Scientist: The target is the single-stranded DNA-binding protein from Flavobacterium: MEIIGRLTADSTVKTIGENRQVLNFSIAMNDSYKPKDGEKKEVTTYVDCSFWRDAKRAQWLKKGAMVQLTGRIGLNAYIDREGNAVARLTFHVNEINILVFAKKEGQPIAVREGMNFVPDVSELPTEDLPF

The starting nanobody, numbered sequentially along its chain, is: DVQLQESGGGSVQAGGSLTLSCTASGLVWEDDLMGWYRQAPGKERELIATIIFGEDTDYKDSVQGRFIITRDNTGDNTKSTVTLQMNRLKPEDTAVYYCNTERMFGDKQTWGQGTRVTVSS

A model of the two together, with the target as the first chain:
């Protein structure tokens, strides 16, 4: 399964347990539609992502970066004490492809929606190119 | 506001088995870590077994092959249960055993009160 979105904050490397490293980040998947008799509405879906294969990727995964992720989606859901349904989308990431890198201080390059997802690698930071 | 309650501790002869159980009151996500630590008299607390989801387990070498961690949410993430099956127990396994949960996203850890295991030779 593949998903595409923008990081909502800089990724973090967490040591969980004593010696297991995981790269954690959340993405926003934005969409929009216009109701027949209403204003344009935006829909944002948030997904909490975990990547176990290489924590060094964190240096390129900054707020506003656009990524294509391959992996497995999951859903955590429960009924809280007040009787409300609560849910959290999770994604166990196998592969990360950075489509748009964030600039210094979280200034990402926009990627046009609806085009083929071909990243413009000529605009990548020269110091820290991903794989 | 997660609370952990351990049970199943006690005394057993060397070579015997015990099953520890821990129930979480409060939300523990399936991707949050649940695990067991132990602290022998005069020693530091050590992590011995962890589980994430229902299947991603990790064991300290000293218990690998003898201890089995399992986890069951029973469809309610506010009542997760983690179990430690301890087989072929040795006097060196004598310790207070603590249940633990750790958020995958965030820094919060929660600890149980501990359950004592005594293994006599």
């Amino acid at each position: 399964m593949e998903i595409i979105g923008r990081l909502t904050a800089d990724s973090t490397v967490k040591t969980i347990g004593e010696n297991r490293q995981v790269l954690n980040f959340s993405i926003a998947m934005n969409d929009s539609y216009k109701p027949k008799d209403g204003e344009k509405k935006e829909v944002t879906t948030y997904v909490d992502c975990s990547f176990w294969r290489d924590a060094k990727r964190a240096q390129w995964l900054k707020k506003g970066a656009m990524v294509q992720l391959t992996g497995r989606i999951g859903l955590n859901a429960y009924i809280d004490r007040e009787g409300n349904a609560v849910a959290r989308l999770t994604f166990h990431v196998n592969e990360i492809n950075i489509l748009v890198f964030a600039k210094k201080e979280g200034q990402p390059i926009a990627v046009r929606e609806g085009m083929n997802f071909v990243p413009d690698v000529s605009e990548l930071p020269t110091e820290d190119l991903p794989f | 506001d997660v609370q952990l309650q351990e049970s199943g501790g006690g005394s057993v002869q060397a070579g015997g088995s015990l099953t520890l159980s821990c129930t979480a009151s409060g939300l523990v996500w399936e991707d949050d870590l649940m695990g067991w630590y132990r602290q022998a008299p005069g020693k530091e607390r050590e992590l011995i077994a962890t589980i994430i989801f229902g299947e991603d387990t990790d064991y300290k070498d000293s218990v690998q092959g003898r201890f089995i961690i399992t986890r069951d949410n029973t469809g309610d993430n506010t009542k997760s249960t983690v179990t430690l099956q301890m087989n072929r127990l040795k006097p060196e396994d004598t310790a207070v055993y603590y249940c633990n949960t750790e958020r995958m996203f965030g820094d919060k850890q929660t600890w149980g009160q501990g359950t004592r295991v005594t293994v006599s030779s």

Colleague: Every structure and binding effect here is computed, and none is measured.

Scientist: What does I52T/D58A do in the nanobody's CDR2?

Colleague: It scores far below the starting design, which remains the parent. Ile52 rests against the target's Trp52, and Asp58 against its Arg20. The variant has no reliable pose, so its contacts are unknown. Less hydrophobic surface beside the tryptophan or the lost acid beside the arginine could be responsible.

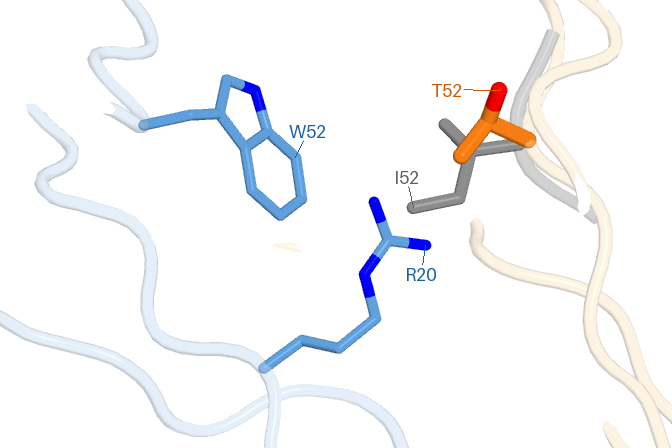
I52T overlaid on the parent's pose near target Arg20 and Trp52, with the old side chain gray, the new one orange and target residues blue. Dashes in these pictures mark polar contacts in a single prediction; the text follows the consensus of the predictions, so the two can differ.

Scientist: What about F53P, in the same loop?

Colleague: The predicted effect is about neutral, so the parent stays. Neither phenylalanine nor proline holds a steady target contact, which may explain the tolerance. Elsewhere, binder Lys60 gains a salt bridge to target Glu18, while binder Glu102 stops packing against target Lys14.

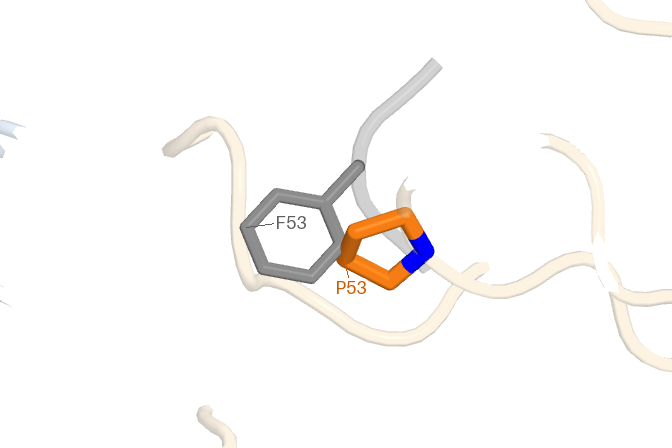
F53P, with no target residue near enough to draw.

Scientist: And G26E/F105I, in CDR1 and CDR3?

Colleague: That pair is predicted to destabilize the complex and is dropped. Gly26 has no lasting contact, whereas Phe105 lies against the target's strand residues Asn24, Asp48 and Cys49. Branched isoleucine may cover them less well than a flat ring, but the variant's pose is uncertain, and the glutamate could also matter.

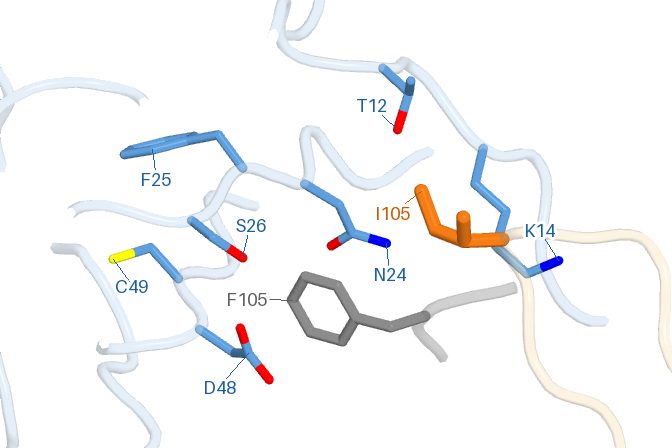
F105I overlaid on the parent's pose, with target residues including Asn24, Asp48 and Cys49.

Scientist: How does R103A/M104V fare in CDR3?

Colleague: It scores above the parent and replaces it. Arg103 only grazes target Lys14 and Ile16, while Ala103 makes a backbone hydrogen bond to Lys14. Val104 gives up methionine's packing on target Ile16 and Asn24, but keeps Val22, Trp52 and the backbone bond to Asn24. The pose shifts, taking binder Trp29 from target Tyr78 to Thr90. Shorter side chains and less positive charge near Lys14 may let the loop settle, though neither swap can be credited separately.

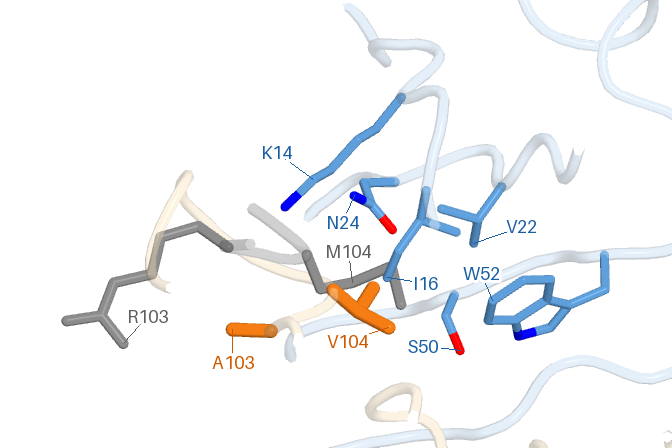
R103A/M104V, with target residues including Lys14, Val22, Asn24 and Trp52.

Scientist: Further along CDR3, what comes of G106T/K108H?

Colleague: The predicted effect is positive, and both swaps carry forward. Thr106 keeps glycine's backbone hydrogen bond to target Lys14, and position 108 has no steady contact either way. The additions lie elsewhere: binder Trp29 reaches target Phe91 and His92, and binder Phe105 reaches Ser50. Threonine might favor an extended backbone, but the local contacts don't explain the gain.

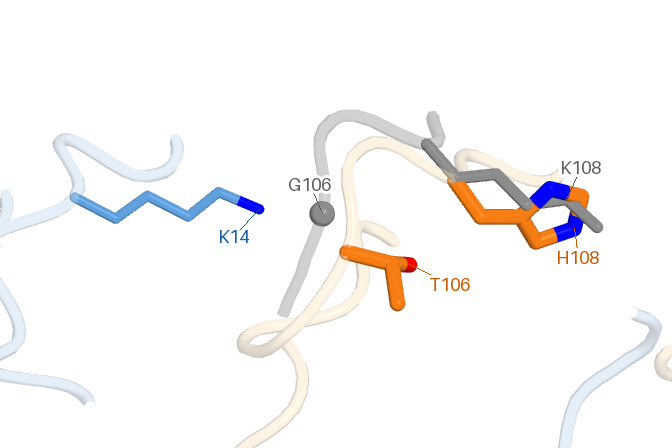
G106T/K108H, with target Lys14.

Scientist: What happens with W29Y in CDR1?

Colleague: It is predicted to stabilize the complex and becomes the parent. Trp29 lies against target Ser50, Thr90, Phe91 and His92. Tyr29 packs on Asn76 and Thr90, preserving a hydrogen bond to Thr90, and binder Glu102 regains packing on target Lys14. The smaller polar ring perhaps fits these strands more comfortably, despite touching less of them.

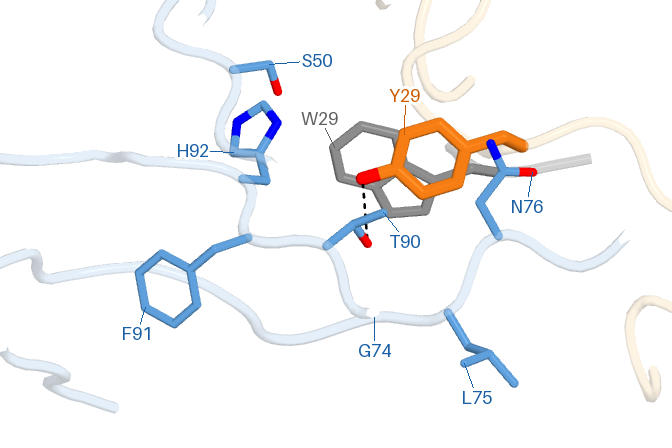
W29Y, with target residues including Asn76, Thr90, Phe91 and His92.

Scientist: And V104I/F105L, back in CDR3?

Colleague: This variant scores far below the parent and is discarded. Ile104 touches target Ile16 and Trp52 but loses Val22 and the backbone bond to Asn24. Leu105 keeps most of phenylalanine's neighbors, except Cys49. Binder Tyr29 also lets go of target Thr90, and binder Asp61 comes close to the like-charged target Glu18. Both swaps preserve hydrophobic character, so shape probably matters here.

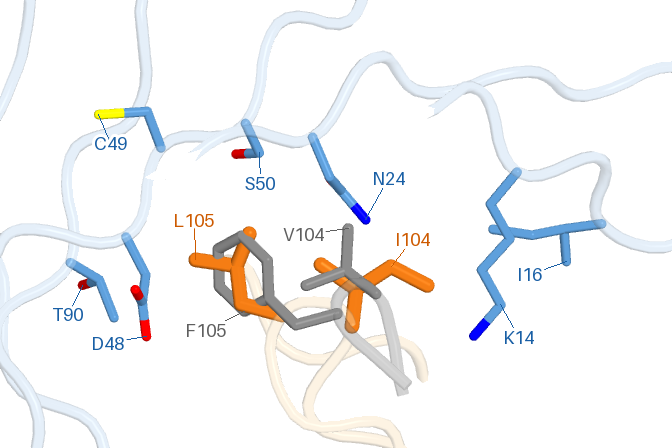
V104I/F105L, with target residues including Ile16, Asn24, Asp48 and Cys49.

Scientist: What does F53P do on the current parent?

Colleague: It scores about level, and the parent is unchanged. Phe53 merely brushes target Arg72. Pro53 packs against target His92, while binder Leu33 loses touch with target Arg20. Those changes may offset each other.

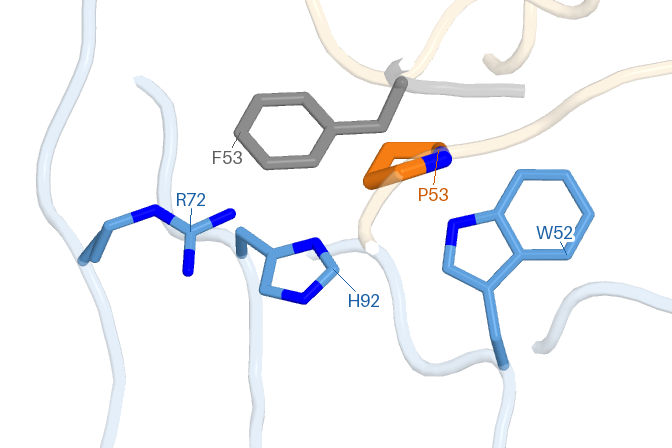
F53P, with target Trp52, Arg72 and His92.

Scientist: How about its CDR2 neighbor, G54L?

Colleague: The predicted effect is negative, so Gly54 stays. Neither residue steadily touches the target, yet hydrogen bonds disappear between binder Asp31 and target Trp52 and between binder Thr50 and target Arg20. Leu33 also leaves that arginine. Glycine allows backbone angles that leucine disfavors, so the swap may distort the loop and displace its neighbors.

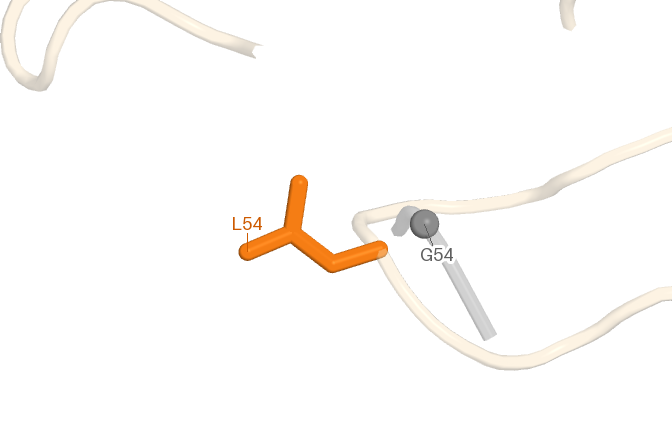
G54L, with no target residue within drawing range.

Scientist: What follows from Y29R in CDR1?

Colleague: It is predicted to destabilize the complex strongly, and Tyr29 is retained. Arginine keeps the packing on target Asn76 and Thr90 and the hydrogen bond to Thr90, so the local contacts don't account for it. Farther away, binder Glu102 loses its salt bridge and packing with target Lys14. A flexible, charged chain may anchor the binder less well than either aromatic ring.

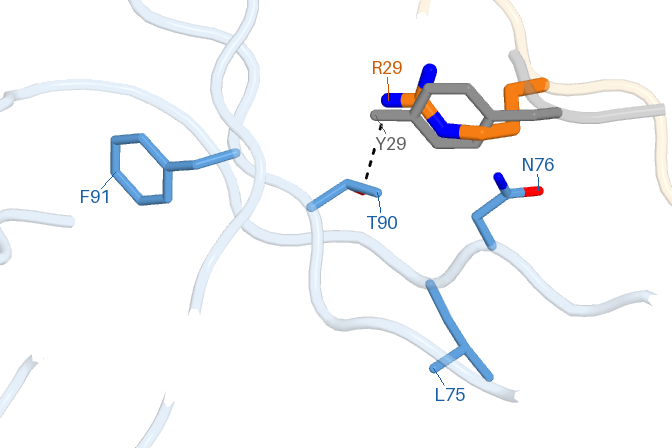
Y29R, with target Leu75, Asn76, Thr90 and Phe91.

Scientist: And E30Y/F53P, across CDR1 and CDR2?

Colleague: The pair scores below the parent and isn't kept. Glu30 and Phe53 only skim target Arg72, and their replacements both pack on target His92. However, binder Glu102 loses its salt bridge to target Lys14, and Leu33 comes off target Arg20. Since F53P alone is about neutral, suspicion falls on E30Y or the combination.

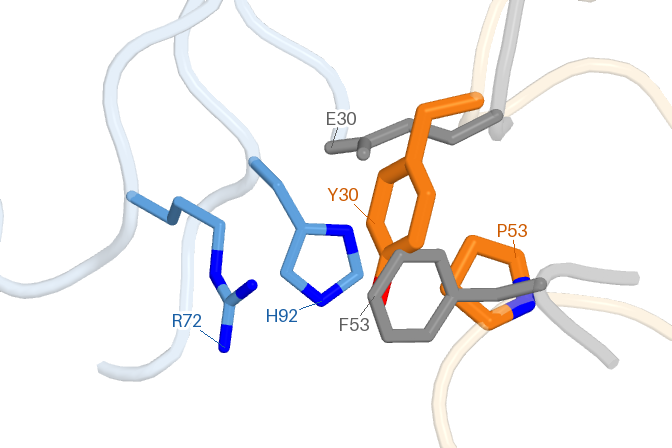
E30Y/F53P, with target Arg72 and His92.

Scientist: What about E30Y/L33V, both in CDR1?

Colleague: The predicted effect is negative, leaving the parent in place. Tyr30 finds no steady partner. Val33 keeps leucine's contacts with target Ile16 and Arg20 and adds Trp52, but binder Asp58 loses its hydrogen bond to target Asn19, and the salt bridge from Glu102 to target Lys14 breaks. Glu30 may offer a loose attraction to target Arg72, though valine could share the blame.

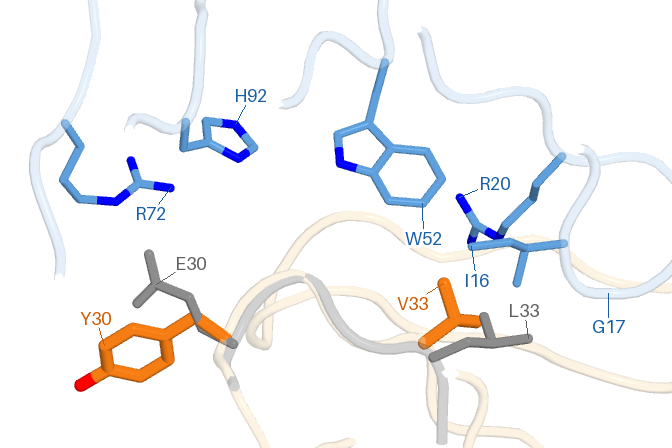
E30Y/L33V, with target residues including Ile16, Arg20, Trp52 and Arg72.

Scientist: How does E102N do in CDR3?

Colleague: It scores below the parent, so Glu102 stays. The glutamate packs on target Lys14 and Ile16, forms a salt bridge with Lys14, and hydrogen bonds to the backbone of Gly17. Asparagine keeps only Ile16. Being shorter and neutral, it apparently lacks the reach and charge this site favors.

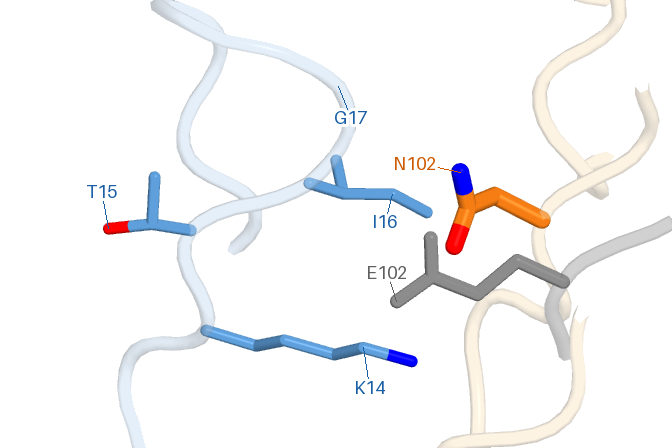
E102N, with target Lys14, Thr15, Ile16 and Gly17.

Scientist: And E30Y/G54L together?

Colleague: The predicted effect is strongly negative, and neither is adopted. Position 30 loses its faint contact with target Arg72, and neither new side chain engages the target steadily. Binder Leu33 and Thr50 release target Arg20, and Asp58 releases Asn19. The drop is larger than with G54L alone, suggesting that E30Y adds a cost.

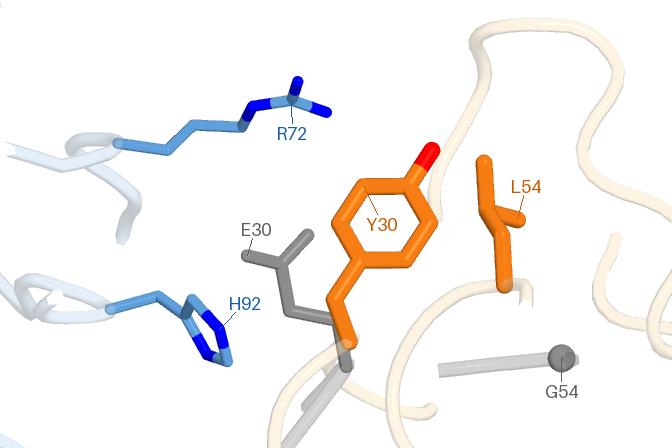
E30Y/G54L, with target Arg72 and His92.

Scientist: What does D31Y/I52D do, in CDR1 and CDR2?

Colleague: It scores far below the parent and is set aside. Asp31 hydrogen bonds to target Ser50, Trp52 and His92; tyrosine trades those bonds for packing on Thr90, Phe91 and His92. Asp52 still touches target Trp52, as isoleucine does, and gains a salt bridge to Arg20, but binder Asp56 loses its own bridge to that arginine. Tyr29 also leaves target Thr90. The new contacts seem to displace existing ones, though the two swaps' costs can't be separated.

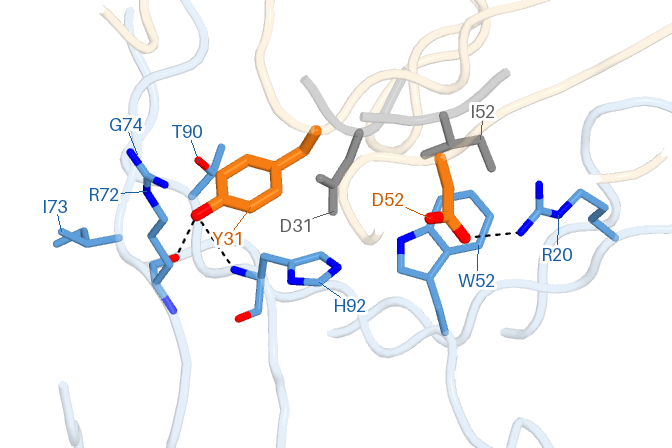
D31Y/I52D, with target residues including Arg20, Trp52, Thr90 and His92.

Scientist: Which design comes out best overall?

Colleague: The one carrying W29Y/R103A/M104V/G106T/K108H, which scores far above the start and has a confidently predicted interface: DVQLQESGGGSVQAGGSLTLSCTASGLVYEDDLMGWYRQAPGKERELIATIIFGEDTDYKDSVQGRFIITRDNTGDNTKSTVTLQMNRLKPEDTAVYYCNTEAVFTDHQTWGQGTRVTVSS

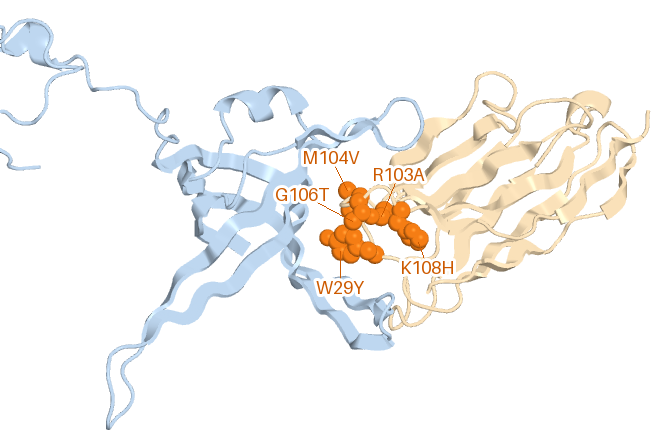
The whole final complex, with the target pale blue, the binder pale orange and side chains that differ from the start as orange spheres.

Scientist: So what does this target want from a binder?

Colleague: The predictions favor a CDR3 fitted closely to its strands. That means an acid at binder position 102 for target Lys14, and compact Ala103 and Val104 with Thr106, whose backbones bond to Lys14 or Asn24. Phe105 supplies a ring over target Asn24, Asp48, Cys49, Ser50 and Thr90.

In CDR1, they favor Tyr29 against target Asn76 and Thr90, and the small, polar Asp31 bonding to Ser50, Trp52 and His92. Hydrophobic binder residues Leu33 and Ile52 cover target Ile16 and Trp52, respectively, and framework Leu47 rests on Gly17 and Glu18. Binder Thr50, Asp56 and Asp58 provide polar partners for target Arg20 and Asn19.

Position 53 tolerates proline, but the predictions argue against arginine at 29, leucine at 54 and asparagine at 102. Tyrosine at 30 or 31, polar replacements at 52 and aliphatic ones at 105 also look unfavorable, although that evidence comes only from paired swaps.